# A minibinder against a Shewanella DUF2057 protein

Let's begin with a phenylalanine. It sat on the last helix of our target, a DUF2057 family protein from Shewanella, and both helices of a 66-residue minibinder leaned against it. Every structure and binding outcome here was predicted, with no affinity measurement behind it.

The target: MKNIFTKKTHHILGITFVICSQLYIGTASATTLKTSENLSVVSVNGRSIPSYEKIEVSTEKALIELKYRDNFDTNADDSGNWVTSNSLYLILPFESHKKYELITPTINTEEKARDFIKAPTIQLLVNGHPTGEYKLESQSELFTRMLIGTL

The starting binder: QEISEEELEDILVNLKYMFILLKKMKKDLEEKGGDDEEEEEYYEEMMKKAMKRIERFAKVIAAHSQ

Folding the sequences together gives this model.
Amino acid sequence: MKNIFTKKTHHILGITFVICSQLYIGTASATTLKTSENLSVVSVNGRSIPSYEKIEVSTEKALIELKYRDNFDTNADDSGNWVTSNSLYLILPFESHKKYELITPTINTEEKARDFIKAPTIQLLVNGHPTGEYKLESQSELFTRMLIGTL
Amino acid sequence: QEISEEELEDILVNLKYMFILLKKMKKDLEEKGGDDEEEEEYYEEMMKKAMKRIERFAKVIAAHSQ
Repeated sequence: MKNIFTKKTHHILGITFVICSQLYIGTASATTLKTSENLSVVSVNGRSIPSYEKIEVSTEKALIELKYRDNFDTNADDSGNWVTSNSLYLILPFESHKKYELITPTINTEEKARDFIKAPTIQLLVNGHPTGEYKLESQSELFTRMLIGTL
Repeated sequence: QEISEEELEDILVNLKYMFILLKKMKKDLEEKGGDDEEEEEYYEEMMKKAMKRIERFAKVIAAHSQ
């Protein structure tokens, strides 16, 4: 390895990267996605998403992987009863500069949670305005639909 | 034998999503150590079906590209 690489060269590259990163961050407001607390985004177009509240998404049709998870505990001493779904999928065409929210119905019992998982339907808000209800698909349901899809 | 640009895009998007799902299935099987025979058979069947669909689309894609 050449010893002519200096600490100065590393600092210049690091400064350039930081400046470019700031420029990317400082571009126009992004399209975002968030969900109810009992629903988390696992991936977008196969890329894993670190969980939290507001996710920046590209303006494109995207395959969203979601998981439902909530705790239904009636006793303070108990570890509780967790209800967790397998992966659930939704395809959305994201438009630029819009705020997307996925809202579960009110689910306040273990029984309602199990019912929800069997036929999960969510409400989609765009910039705070309801646009309709959408069925979330299991992996097998989505795969079957992709196999049957038109040429 | 010709397809529209919109139809080609739909085909490519479907293939993309199918591969995303297959990659997830394979990862899940590997994390379980591959001891679930029923799940392995399901994965193999889905892969076979996906490859058949790719074969059908290969003719369409090739015709579009010349």

That phenylalanine was F143, surrounded by binder M18, L21, L22 and M25 from helix 1 and M46 from helix 2. Helix 1 also reached the target's strands through Y17, I20 and K24. Each variant was built on the running best and compared with it.

## 1. E7V, K24L and R56E

With E7V, K24L and R56E, predicted affinity fell. Binder K24 had formed a salt bridge with target E65, which leucine only grazed. Positions 7 and 56 had little or no contact, so the lost charge pair was the likeliest cause, though the substitutions were not separated.

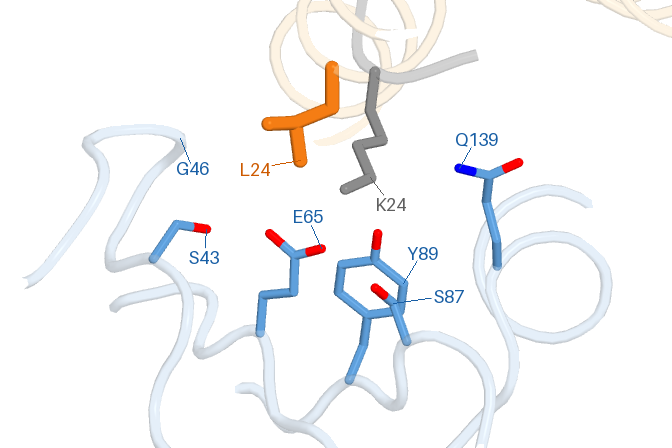
K24L near target E65 and Y89, with the old side chain gray, the new one orange and target residues blue. Here and below, any dashes link polar atoms that lie close in one sampled model; some don't hold up in repeat predictions, and the text doesn't count them.

## 2. L21Y

For L21Y, the computed binding was far weaker. Binder L21 had nestled among target Y89, L142 and F143; with tyrosine, the binder could not be placed reliably. That hydrophobic niche probably lacked room for a ring and its hydroxyl.

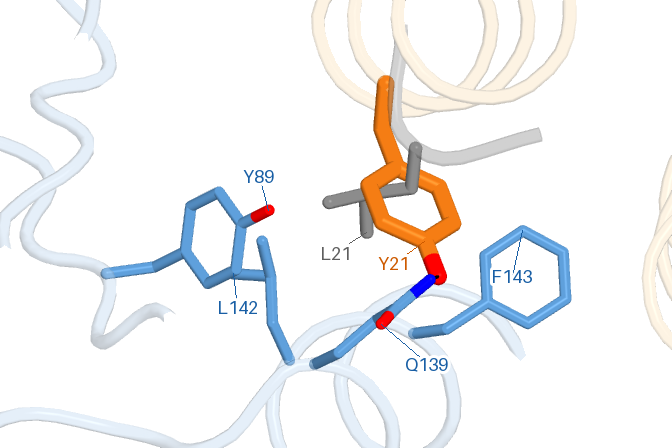
L21Y among target Y89, Q139, L142 and F143.

## 3. K16N

K16N was predicted to be roughly affinity-neutral. The lysine, on helix 1, had only brushed target N45, and asparagine made no lasting contact. We kept the starting design.

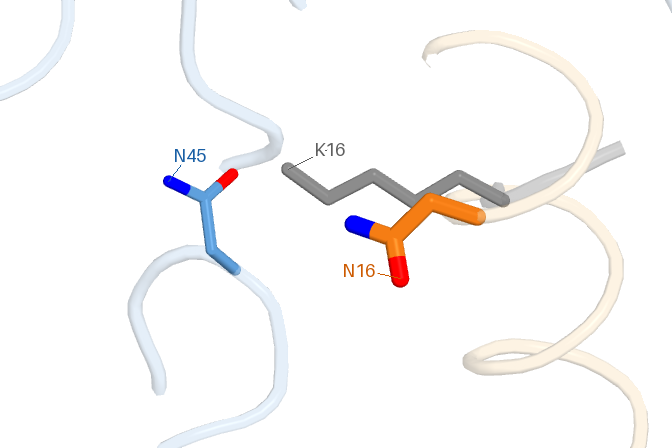
K16N beside target N45.

## 4. I11K

Once I11K was introduced, predicted binding improved, giving a new running best. Isoleucine had made no lasting contact, but lysine hydrogen-bonded to the backbone of target G149 and L151. Exposed carbonyls at a helix's end generally suit a positive charge. The pose also shifted, bringing binder L15 and R53 against target T150.

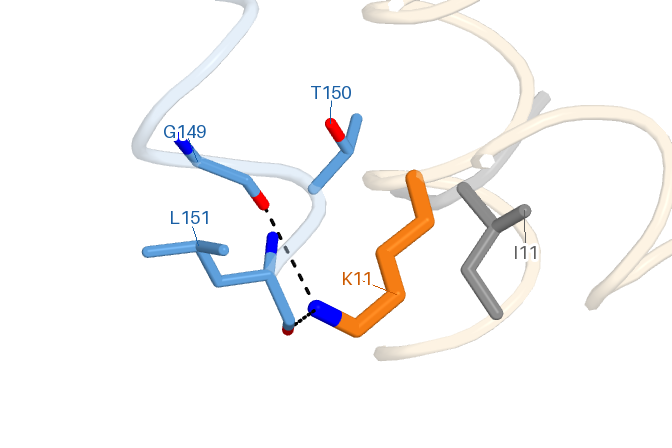
I11K near target G149, T150 and L151, with the old binder overlaid on the new pose.

## 5. R53K

We would expect R53K to bind more weakly than the running best. On helix 2, lysine preserved arginine's hydrogen bond to the target's L147 backbone but lost touch with T150. Binder L15 and R56 also let go of T150, while K11 traded G149 for it. That rearrangement may have mattered more than the arginine itself.

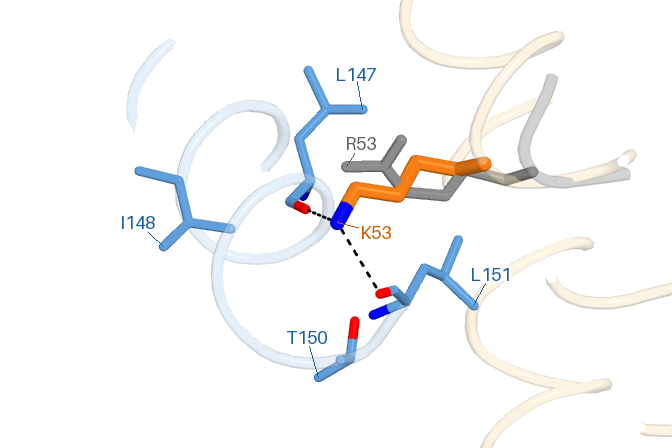
R53K beside target L147, T150 and L151.

## 6. K16M

With K16M, modelled affinity dropped. Methionine made no lasting contact where lysine had skimmed target N45, but the pose moved, and binder K11 lost its bonds to target G149 and L151. Since asparagine had been tolerated here earlier, the cost seemed indirect.

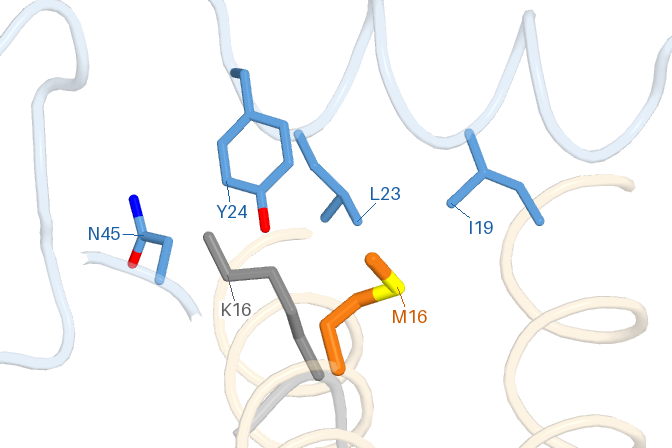
K16M with target I19, L23, Y24 and N45.

## 7. V13E, Y17F and L22I

For V13E, Y17F and L22I together, the computation gave weaker binding. Binder E13 gained a salt bridge to target K61, and I22 still met F143. F17 stayed against target L63, I91 and M146 but lacked tyrosine's hydrogen bond to the K61 backbone. The missing hydroxyl was a suspect, but the pose shifted too, and no substitution was isolated.

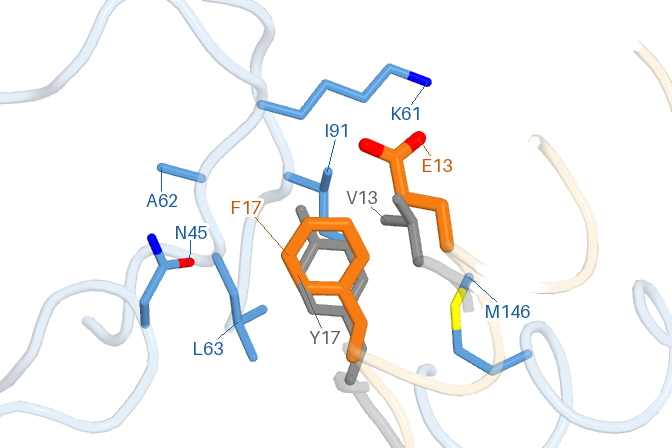
Y17F and V13E near target K61, L63, I91 and M146.

## 8. R53L

R53L came out about affinity-neutral in prediction and was not kept. Leucine gave up arginine's hydrogen bonds but lay against target L147 and T150. So arginine was apparently dispensable. Notice that, unlike the lysine variant, this one preserved binder L15's contact and K11's bond to target G149.

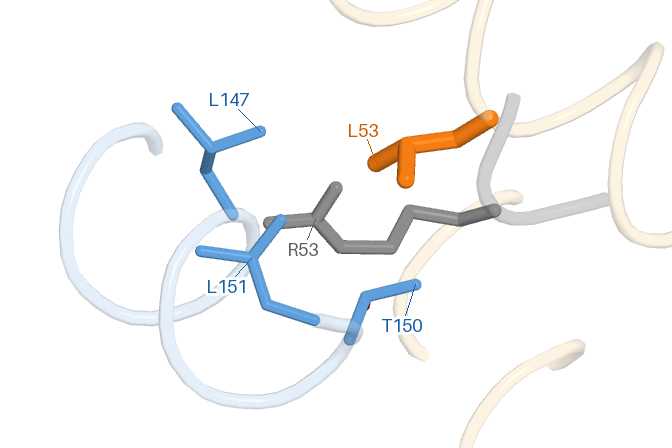
R53L beside target L147, T150 and L151.

## 9. N14Y

When N14Y went in, predicted binding improved, and this became the running best. Asparagine, on helix 1, had touched only target M146. Tyrosine covered M146, G149 and T150 and hydrogen-bonded to R145. Glycine has no side chain, which plausibly let the broad ring lie close to the target helix.

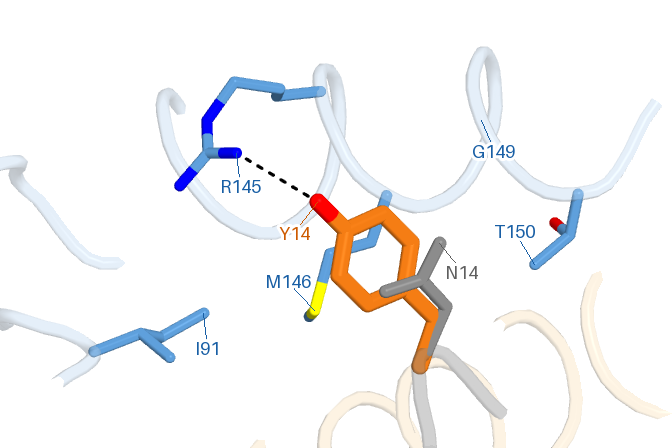
N14Y near target R145, M146, G149 and T150.

## 10. L15A, M18L and L22V

We would expect the L15A, M18L and L22V variant to bind less tightly. Alanine scarcely reached target T150, where leucine had rested, while binder L18 and V22 kept their positions' partners, including F143. The K11 bond to target G149 and the Y14 bond to R145 disappeared. Shorter side chains may have loosened the fit, but this variant could not tell us which mattered.

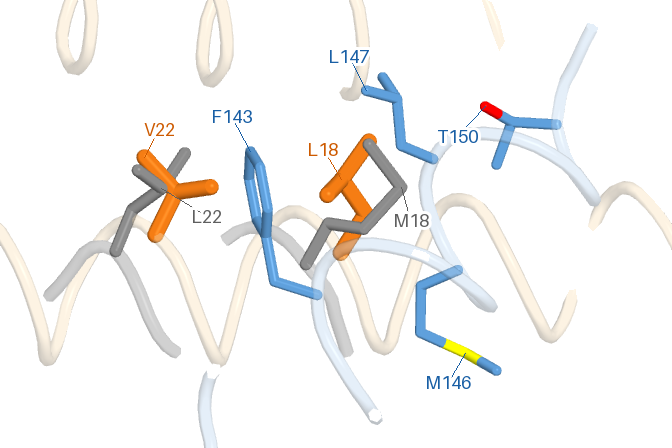
M18L and L22V near target F143, M146 and L147.

## 11. K49L

With K49L, predicted affinity stayed about where it was. Either side chain lay against target L147 from helix 2, suggesting that lysine's hydrocarbon stem already did the job. K49 remained.

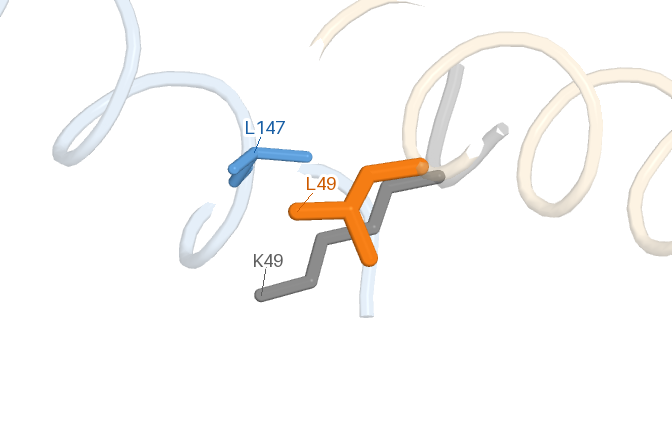
K49L beside target L147.

## 12. M18L

For M18L alone, computed binding was weaker. Leucine touched the same target residues as methionine: F143, M146 and L147. But binder Y14 lost target R145 and T150, and Y17 lost a bond to the A62 backbone. Branching probably fitted less well than a flexible chain, disturbing the neighbours.

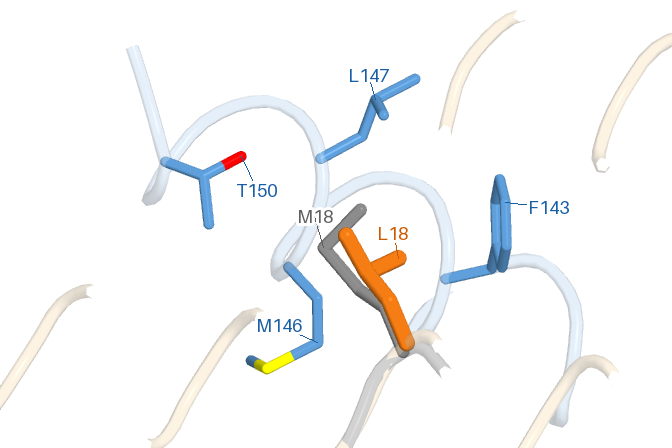
M18L among target F143, M146, L147 and T150.

## 13. M18Q

M18Q was predicted to be affinity-reducing. Glutamine kept methionine's partners and added hydrogen bonds to target T150 and the M146 backbone, yet binder Y14 and Y17 again lost their bonds to R145 and A62. Burying an amide is costly, so this position seemed to need a chain both unbranched and nonpolar.

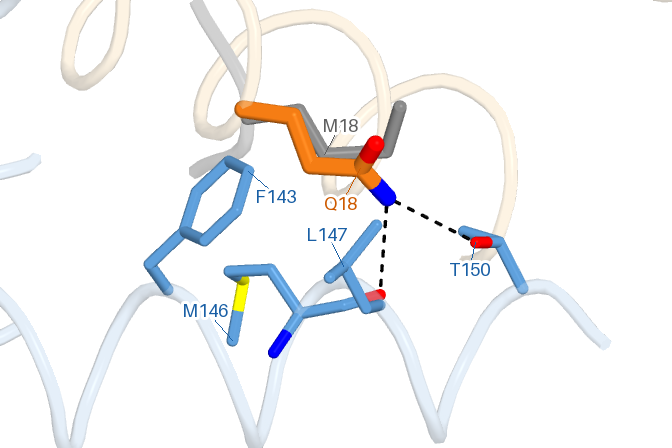
M18Q among target F143, M146, L147 and T150, with the old binder overlaid on the new pose.

## 14. M46Q

When M46Q was introduced, modelled binding stayed about the same, so we kept the running best. Glutamine met target F143 just as methionine had. The swap that had hurt at binder position 18 was tolerated on helix 2, perhaps because this spot was more peripheral.

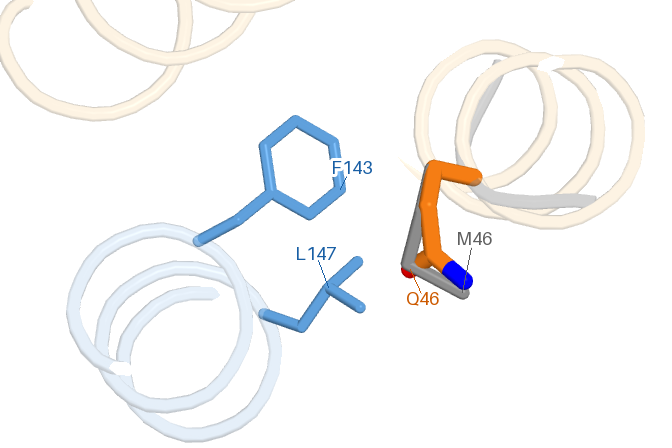
M46Q near target F143 and L147, with the old binder overlaid on the new pose.

## 15. E38A, M51E and F57N

We would expect the E38A, M51E and F57N variant to bind more weakly. Binder positions 38 and 51 made no lasting target contact. At 57, a ring resting on target T150 gave way to a backbone hydrogen bond there. Binder K11 also lost G149, and K24 fitted less closely against E65. No single substitution could be blamed.

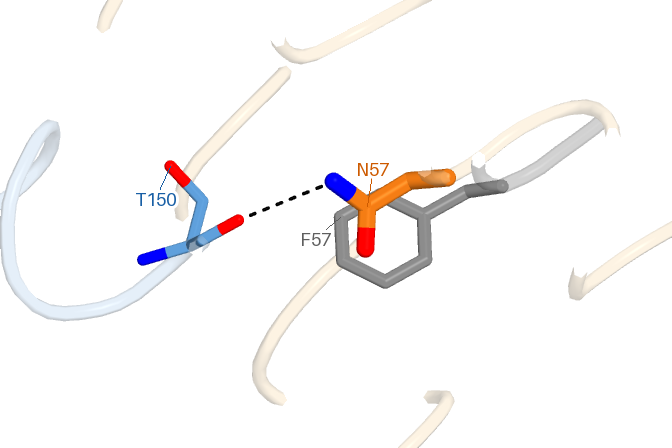
F57N beside target T150.

## 16. E30D, M46S and R53A

With E30D, M46S and R53A, predicted affinity rose, and we had a new running best. Position 30 stayed off the interface, serine still touched target F143, and alanine surrendered arginine's hydrogen bonds, only grazing L147 and T150. Binder K11 gained the T150 backbone, and Y42 reached target S140. Smaller side chains may have let helix 2 settle differently, but the contacts did not clearly explain the gain or credit any one substitution.

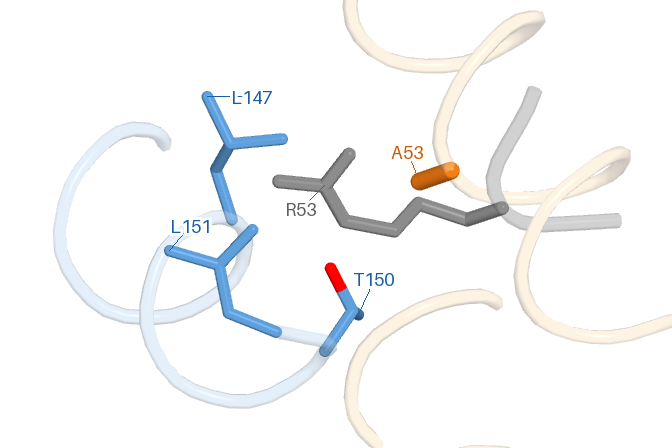
R53A beside target L147, T150 and L151.

## What this target wants

That last variant was the overall best. It carried I11K, N14Y, E30D, M46S and R53A, and was predicted to bind far better than the start, with a confidently modelled interface.

The final binder: QEISEEELEDKLVYLKYMFILLKKMKKDLDEKGGDDEEEEEYYEESMKKAMKAIERFAKVIAAHSQ

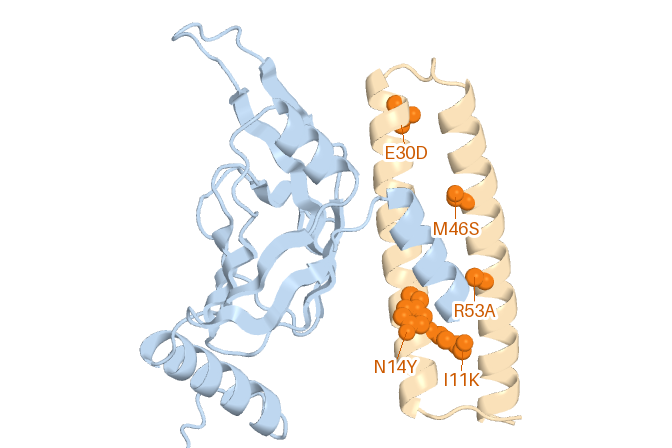
The final complex, target pale blue and binder pale orange, with side chains that differ from the start as orange spheres.

So what did the predictions favor? Binder helix 1 carried most of the interface. They favored a hydrophobic centre around target F143, with flexible methionine at 18 and compact leucine at 21. At the end of the target helix, they favored lysine at 11 for the backbone of G149 to L151, and tyrosine at 14 over M146, G149 and T150; its bond to R145 was absent from the final model.

On weaker evidence, from combined substitutions, they favored keeping binder Y17 against the target's strands, K24 opposite E65, and leucines at 15 and 22. Helix 2 was more forgiving, accepting leucine at 49 and small residues at 46 and 53.

The choices to avoid were tyrosine at 21 above all, then leucine or glutamine at 18, methionine at 16 and lysine at 53. And a new hydrogen bond or salt bridge was no guarantee of better predicted binding when contacts nearby were lost.